# Nanobody variants against an MmcQ/YjbR family protein

A histidine on a loop stood out at the binding site of this target, an MmcQ/YjbR family DNA-binding protein from Lactobacillaceae, because the starting nanobody's CDR3 engaged both its ring and its backbone. All structures and binding effects described here were computed rather than measured.

Target sequence: MKREKLFKFIEQKYGVLPETLWEKHPSYCVFRHNRNRKWFGIVMNVKRSSLGISQTGSEDVLDIKLDPETVEIIQNLDGFMPAYHMNKTNWISIRIGKVDDDQIFKLVDKSYKLTK

Starting nanobody: QVQLQESGGGLVQAGGSLRLSCTTSGFTFSDYQLSWFRQAPGEEREFVGAIDGSDGSTYYADSVKGRFTISRDNAKNTFYLQMNSLKTEDTAVYYCAAEEFWDLGATSAEIFNYWGQGTQVTVSS

Backbone model:
């Protein structure tokens, strides 16, 4: 899925808009709870070489928080990776162009509920 | 204005201990992830560990787990890195950093906006 579809889902379901916190990384969009300010997602455009992918160009990845057992199980599945920029015990990176949209939406909802 | 300043660096024998301090001003301590990074010559800044400013929970890089401890003193706006069982590979400039997270998420220098100036730690064999 394109990031705009993901952003629309997050806004419609949770009332949360993306925040850009870094001038040097304008593509990095943070999603945080309105009440406690905890992060439940970050979307970043990242060079594939920085992800260890043997391809040129860049793509969007989504980092979300999950329980450590789920992270350990899924981090080696196709379209999932050890978290980029975030702690690798509690966070996972998702290649949003490679994973089914409905699966991404379910995982975002798990992250939102876990950080509530 | 957010400010961070490290102190306590120096020369120490391998197997020894050292405590670093980071004094902060210009932000509410409980609203931030407070982190330590280090940089050896010719290397990128490496995550060492962090403490959640609100609940005091901690997270450490695998290379320092069990040897390093992060703590805080909210009344003094200061957080600490206690380094034990030091190794020569711990030789680096140590930086404190802060970013507005409450959930110990960030482990990459690129996503921190606020930094101290650094303090040298040298571990001799």
């Amino acid at each position: 899925m394109k990031r705009e579809k993901l952003f629309k889902f997050i806004e419609q379901k949770y009332g949360v808009l993306p925040e850009t916190l870094w001038e040097k990384h304008p593509s990095y969009c943070v999603f945080r709870h309105n009440r406690n300010r905890k992060w439940f997602g970050i979307v970043m455009n990242v060079k594939r070489s920085s992800l260890g992918i043997s391809q040129t160009g860049s793509e969007d990845v989504l980092d979300i928080k999950l329980d450590p057992e789920t992270v350990e199980i899924i981090q080696n599945l196709d379209g999932f990776m050890p978290a980029y920029h975030m702690n690798k015990t509690n966070w996972i990176s998702i290649r949003i162009g490679k994973v089914d949209d409905d699966q991404i939406f379910k995982l975002v909802d798990k992250s939102y509920k876990l950080t509530k | 204005q957010v400010q961070l300043q490290e102190s306590g660096g120096g020369l120490v024998q391998a197997g020894g201990s050292l405590r670093l301090s980071c004094t902060t001003s210009g932000f509410t301590f409980s609203d931030y992830q407070l982190s330590w990074f280090r940089q050896a010559p010719g290397e990128e800044r490496e995550f060492v560990g962090a403490i959640d400013g609100s609940d005091g929970s901690t997270y450490y890089a695998d290379s320092v787990k069990g040897r390093f401890t992060i703590s805080r003193d909210n009344a003094k706006n200061t957080f600490y890195l206690q380094m034990n069982s030091l190794k020569t590979e711990d030789t680096a400039v140590y930086y404190c950093a802060a970013e507005e997270f409450w959930d110990l998420g960030a482990t990459s220098a690129e996503i921190f906006n606020y930094w101290g100036q650094g303090t040298q730690v040298t571990v001799s064999s």

Numbering runs sequentially along each chain, without an antibody scheme. The histidine, target His85, met binder Thr107, Ser108, Glu110 and Ile111. Earlier in CDR3, Glu100 and Asp103 formed salt bridges with target Arg32 and Lys65, respectively.

## 1. Ile111 to Leu

Changing Ile111 to Leu in CDR3 ranked higher than the start, and the variant became the current lead. Both isomers lay against target Trp22, Tyr28 and His85. A backbone hydrogen bond to Trp22 disappeared, while binder Asp103 gained a salt bridge to target Lys38. Leucine branches farther from the backbone and may have fitted these rings more comfortably.

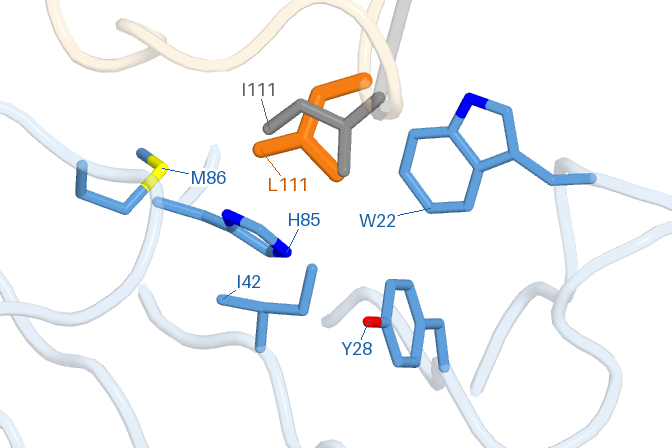
Ile111 to Leu, with the old side chain gray, the new one orange, and target residues including Trp22, Tyr28 and His85 blue. Here and below, any dashes link polar atoms that lie close in one sampled model; the text follows the consensus of the predictions, so the two can differ.

## 2. Tyr59 to Phe, Leu111 to Thr

Tyr59 to Phe in CDR2, with Leu111 to Thr, ranked far lower than the current lead. Tyr59 had rested on target Asn87 and Leu111 on the target's aromatic rings, but the variant could not be placed reliably. A small polar threonine plausibly suited those rings poorly, although neither mutation was isolated.

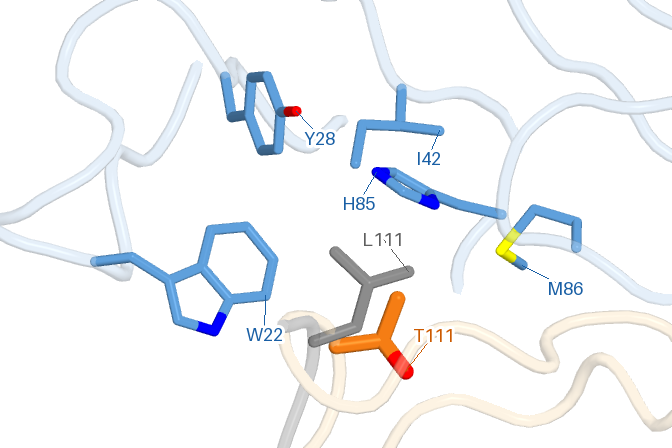
Leu111 to Thr, overlaid on the earlier pose beside target Trp22, Tyr28 and His85.

## 3. Ser108 to Phe

On its own, Ser108 to Phe in CDR3 ranked far lower. The serine had sat against target His85 and hydrogen-bonded to it. No dependable arrangement emerged for the phenylalanine variant, so crowding by the ring remained only a possible cause.

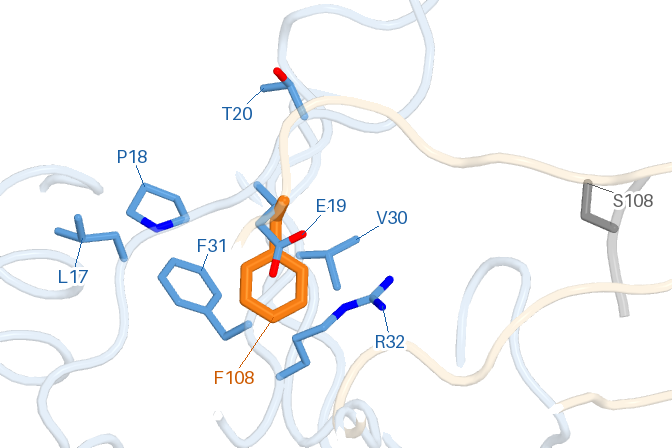
Ser108 to Phe, superimposed on the earlier pose, with target residues including Glu19, Val30 and Arg32.

## 4. Leu111 to Glu, Asn113 to Asp

The CDR3 pair Leu111 to Glu and Asn113 to Asp ranked far lower. Leu111 had covered target Trp22, Tyr28 and His85, whereas Asn113 only grazed target Leu21 and Trp22. The new pose was uncertain, but stripping water from carboxylates beside this largely hydrophobic surface was probably costly.

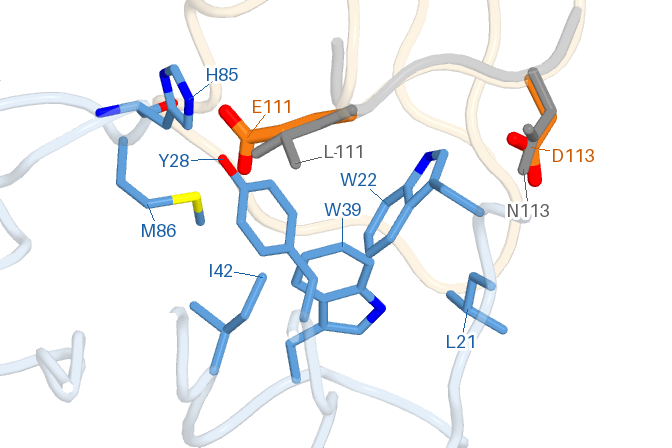
Leu111 to Glu and Asn113 to Asp, overlaid on the earlier pose near target Leu21, Trp22 and Tyr28.

## 5. Glu110 to Ser

With Glu110 to Ser in CDR3, the design ranked far lower. The glutamate had leaned on target His25 and hydrogen-bonded to Tyr28 and His85, while its backbone bonded to Trp22. The variant had no trustworthy pose. Serine may have surrendered the side-chain contacts without offering anything in return.

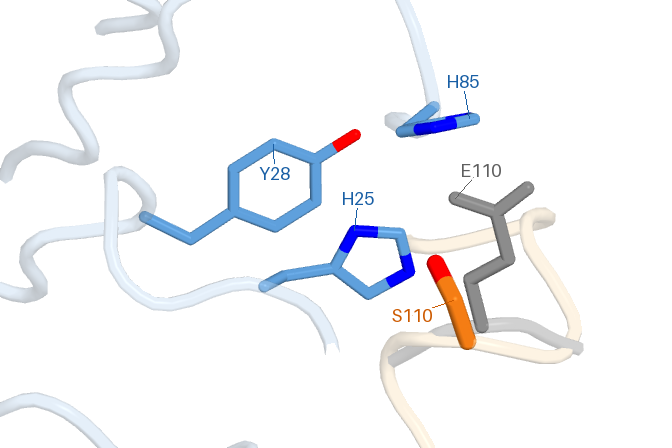
Glu110 to Ser, placed on the earlier pose with target His25, Tyr28 and His85.

## 6. Phe101 to Gly, Trp102 to Gly

Mutating Phe101 to Gly and Trp102 to Gly in CDR3 ranked far higher, and both were carried into the current lead. The rings had rested on target Arg37 and Trp39, respectively. Gly102 made little contact, but Gly101 formed a main-chain hydrogen bond with the backbone of Trp39. Binder Glu99 also settled against Trp39, and Glu100 reached both Trp39 and Arg37, although Glu110 lost its backbone bond to target Trp22. Less bulk and more flexibility apparently let the loop itself approach the target, with the share of each glycine unresolved.

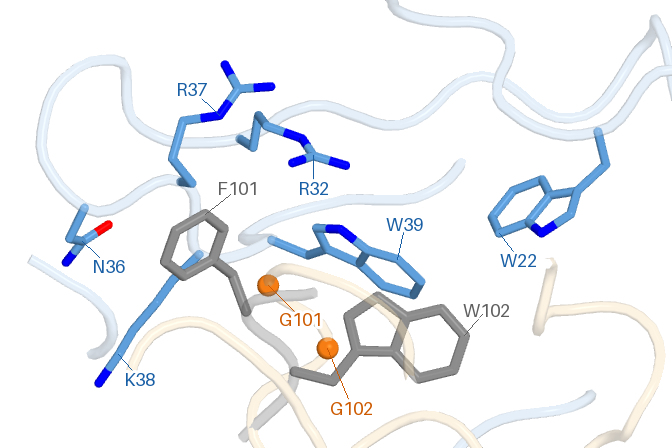
Phe101 to Gly and Trp102 to Gly near target Arg37, Lys38 and Trp39.

## 7. Leu104 to Thr, Asn113 to Ser

Together, Leu104 to Thr and Asn113 to Ser in CDR3 ranked higher and became part of the current lead. Position 104 exchanged a backbone hydrogen bond to target Asn87 for packing against Trp39. Position 113 switched its hydrogen bond from the backbone of target Leu21 to Trp22. Binder Leu111 now reached target Ile42, and the Glu100 backbone bonded to target Arg32, while backbone bonds from binder Gly101, Ser108 and Leu111 vanished. The gain may have come from this wider resettling of the loop.

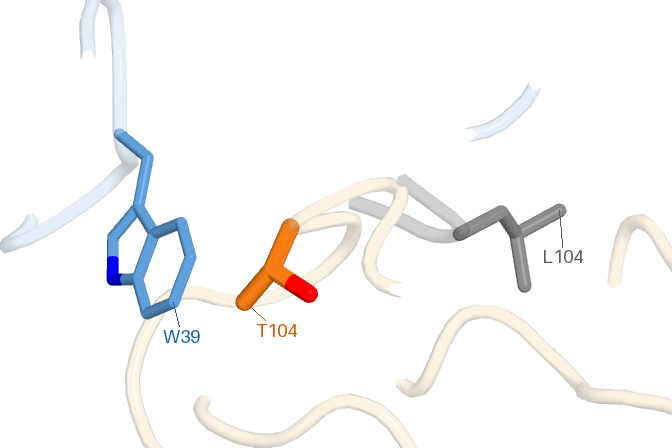
Leu104 to Thr beside target Trp39, with the old binder overlaid on the new pose.

## 8. Glu99 to Asp, Ser108 to Arg

The variant combining Glu99 to Asp and Ser108 to Arg ranked far lower. The shorter acid scarcely reached target Trp39, which also lost contacts with binder Glu100 and Thr104. Arginine still lay on target His85, but binder Leu111 left target Ile42. Either lost reach or added bulk could have shifted CDR3.

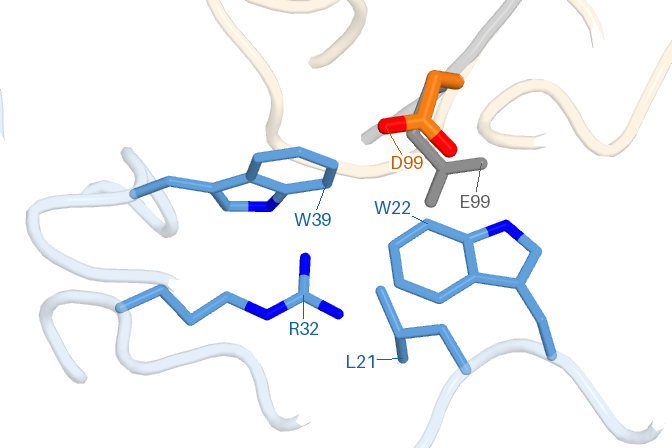
Glu99 to Asp with target Leu21, Trp22, Arg32 and Trp39.

## 9. Glu100 to Trp, Ser108 to Thr

Glu100 to Trp with Ser108 to Thr ranked lower. Tryptophan kept the backbone bonds to target Arg32 and Trp39, but replaced salt bridges to Arg32 and Arg37 with packing. Thr108 added a hydrogen bond to target His85, while binder Glu110 lost its bond to target Tyr28. Lost charge pairing was a likely cause, though not an isolated one.

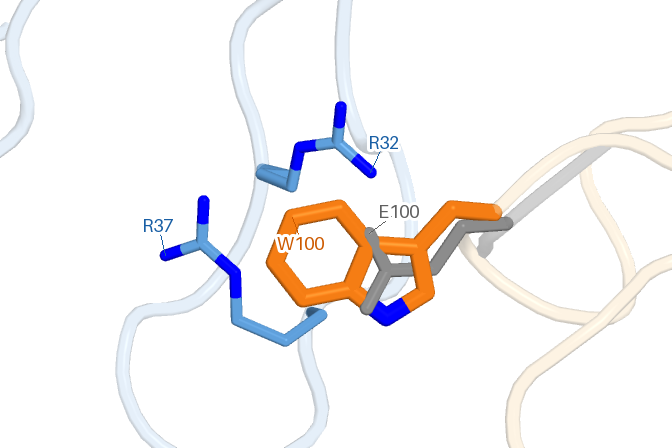
Glu100 to Trp beside target Arg32 and Arg37.

## 10. Ala106 to Phe

The single CDR3 mutation Ala106 to Phe ranked far lower. Alanine had only brushed target His85 and Met86, whereas phenylalanine pressed against Trp39 and Met86. Binder Glu99 and Thr104 lost their hold on Trp39, suggesting that the ring displaced useful neighbours. New polar contacts elsewhere did not compensate.

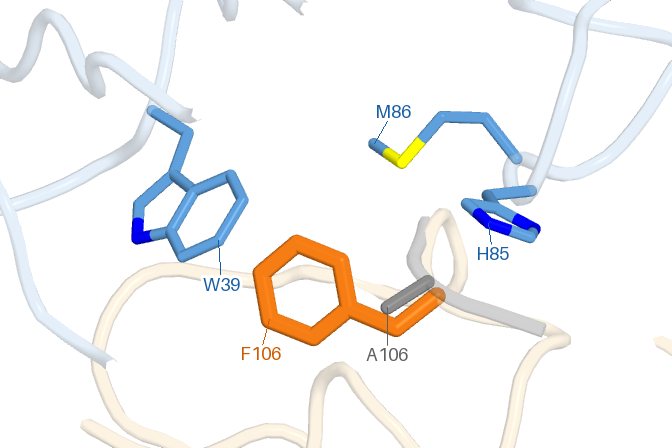
Ala106 to Phe with target Trp39, His85 and Met86.

## 11. Asp103 to Ser, Gly105 to Pro

Pairing Asp103 to Ser with Gly105 to Pro in CDR3 ranked far lower. Position 103 traded its salt bridge with target Lys65 for a hydrogen bond to the Trp39 backbone. Proline preserved glycine's main-chain bond with target Asn87, but packing on target Trp39 by Thr104 and on Ile42 by Leu111 was lost. The missing charge, a stiffer loop or both may have been responsible.

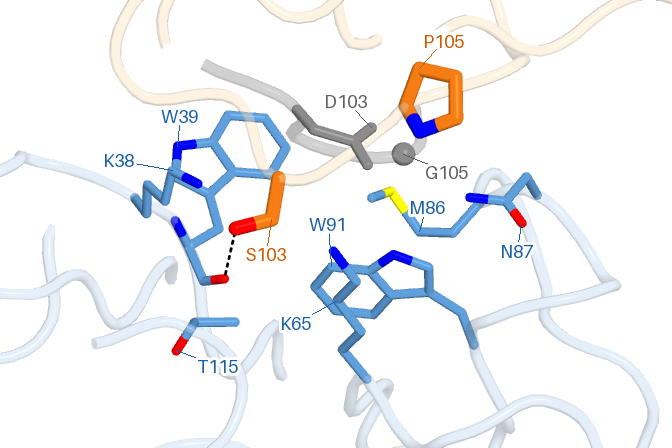
Asp103 to Ser and Gly105 to Pro near target Trp39, Lys65 and Asn87.

## 12. Glu110 to Pro, Ser113 to Asn

Glu110 to Pro with Ser113 to Asn ranked about level with the current lead, which was retained. Proline gave up the hydrogen bonds to target Tyr28 and His85, and Asn113 bonded to the target Leu21 backbone instead of Trp22. The contacts did not explain why losing glutamate was tolerated here. Proline's rigidity or a new salt bridge from binder Asp52 to target Lys38 may have compensated, and the loop had also changed since serine was tried at 110.

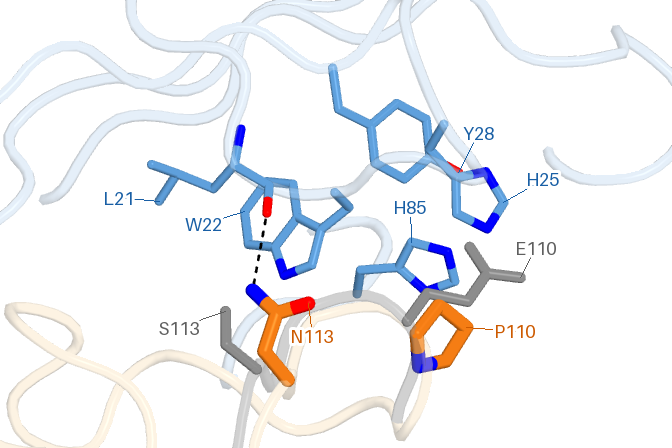
Glu110 to Pro and Ser113 to Asn with target Leu21, Trp22, His25, Tyr28 and His85.

## 13. Ser108 to Glu, Leu111 to Thr

With Ser108 to Glu and Leu111 to Thr, the design ranked far lower. Glutamate stayed against target His85, but threonine kept only Trp22, abandoning Tyr28, Ile42 and His85. Binder Thr107 also lost its main-chain pairing with His85 and its packing on target Met86. An underfilled hydrophobic patch probably contributed, as might the larger residue at 108.

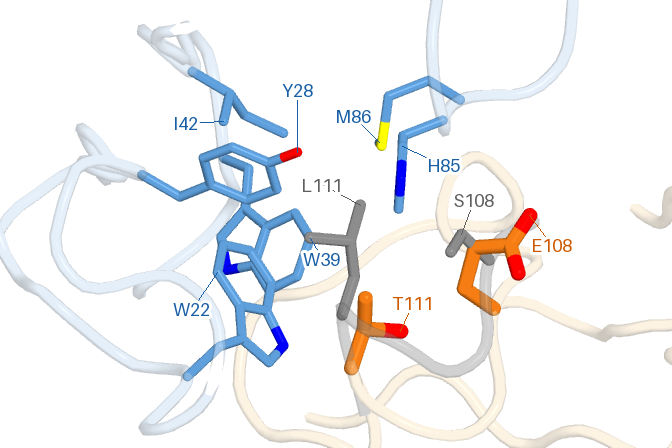
Ser108 to Glu and Leu111 to Thr near target Trp22, Tyr28, Ile42 and His85.

## 14. Glu100 to Asp, Asp103 to Ala

The combination of Glu100 to Asp and Asp103 to Ala ranked lower. Asp100 kept a backbone bond to target Arg32 but lost the bond to Trp39 and the arginine salt bridges, suggesting that reach mattered as well as charge. Ala103 rested on target Trp39 and could no longer pair with Lys65.

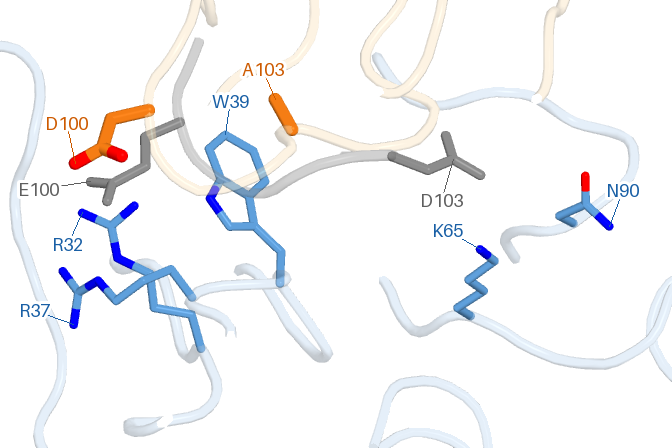
Glu100 to Asp and Asp103 to Ala with target Arg32, Arg37, Trp39 and Lys65.

## 15. Gly105 to Leu, Phe112 to Pro

Changing Gly105 to Leu and Phe112 to Pro in CDR3 ranked far lower. The main-chain bond from 105 to target Asn87 survived, and position 112 lost only a glancing contact with target Trp22. These direct contacts explained little. Losses at binder Glu100, Glu110 and Leu111 hinted at an altered loop shape.

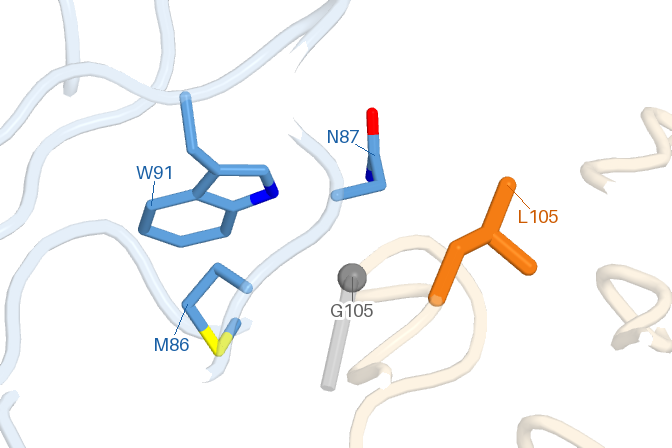
Gly105 to Leu beside target Met86, Asn87 and Trp91.

## 16. Thr104 to Arg, Leu111 to Val

Thr104 to Arg together with Leu111 to Val ranked far lower. Arginine left target Trp39 and found no stable partner, perhaps because its charge suited this basic region poorly. The shorter valine held target Trp22, Tyr28 and His85 but missed Ile42, and binder Glu110 lost its hydrogen bonds to Tyr28 and His85.

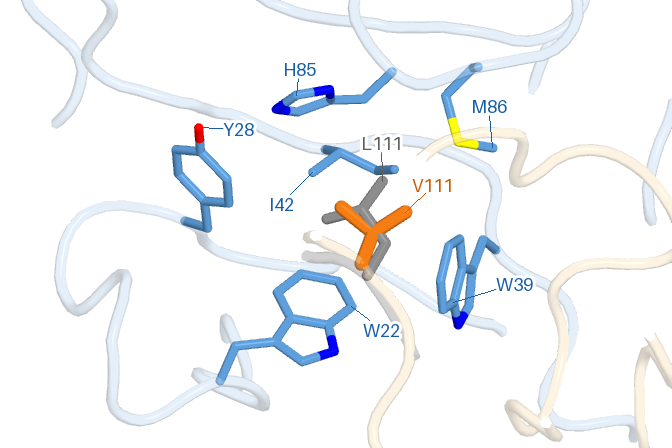
Leu111 to Val near target Trp22, Tyr28, Ile42 and His85.

## 17. Tyr59 to Gly

Tyr59 to Gly in CDR2 left the ranking essentially unchanged and was not carried forward. Contact with target Asn87 at this position disappeared, while binder Asp52 and Ser54 picked up target Lys38. The ring either contributed little or was replaceable by those contacts.

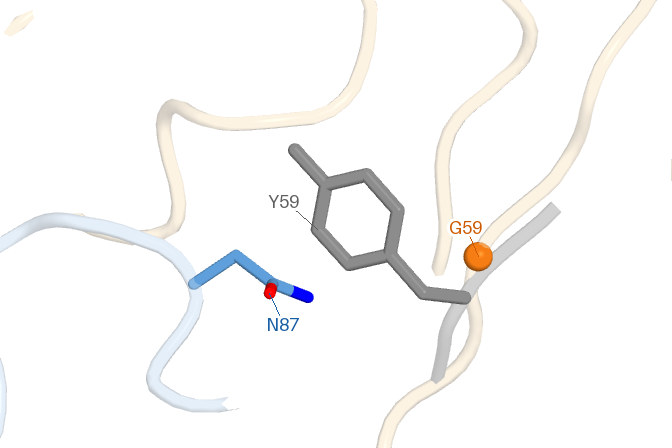
Tyr59 to Gly beside target Asn87.

## The best design and what the target favored

Variant 7 was the best overall and ranked far higher than the start, with a confidently predicted interface. It carried Phe101 to Gly, Trp102 to Gly, Leu104 to Thr, Ile111 to Leu and Asn113 to Ser.

Final nanobody: QVQLQESGGGLVQAGGSLRLSCTTSGFTFSDYQLSWFRQAPGEEREFVGAIDGSDGSTYYADSVKGRFTISRDNAKNTFYLQMNSLKTEDTAVYYCAAEEGGDTGATSAELFSYWGQGTQVTVSS

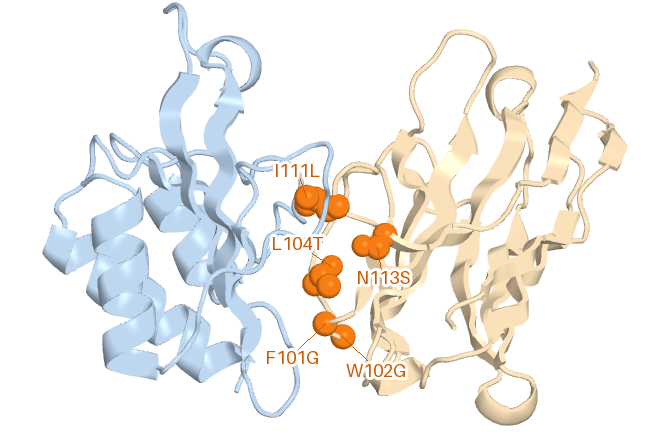
The final complex, with the target pale blue, the binder pale orange and side chains that differ from the start as orange spheres.

The predictions favored an interface carried by CDR3. Leucine at 111 best suited target Trp22, Tyr28, Ile42 and His85. Binder Glu100 supplied a long acid for target Arg32 and Arg37, and Asp103 an acid for Lys65. Glycines at 101 and 102 were preferred as a pair, as were the small polar Thr104 and Ser113, with Glu99 and Thr104 lying against target Trp39. Binder Gly105, Thr107 and Ser108 followed the target loop from His85 to Asn87, largely through backbone bonds. Glu110 was favored over serine, though proline was tolerated alongside Asn113, and Tyr59 appeared dispensable.

The clearest things to avoid in the predictions were aromatic bulk at 106 or 108 and the pair of large rings at 101 and 102. Paired mutations also argued, less directly, against shorter or polar residues at 111, anything larger than serine at 108, replacing Gly105, and shortening or removing the acids at 99, 100 and 103.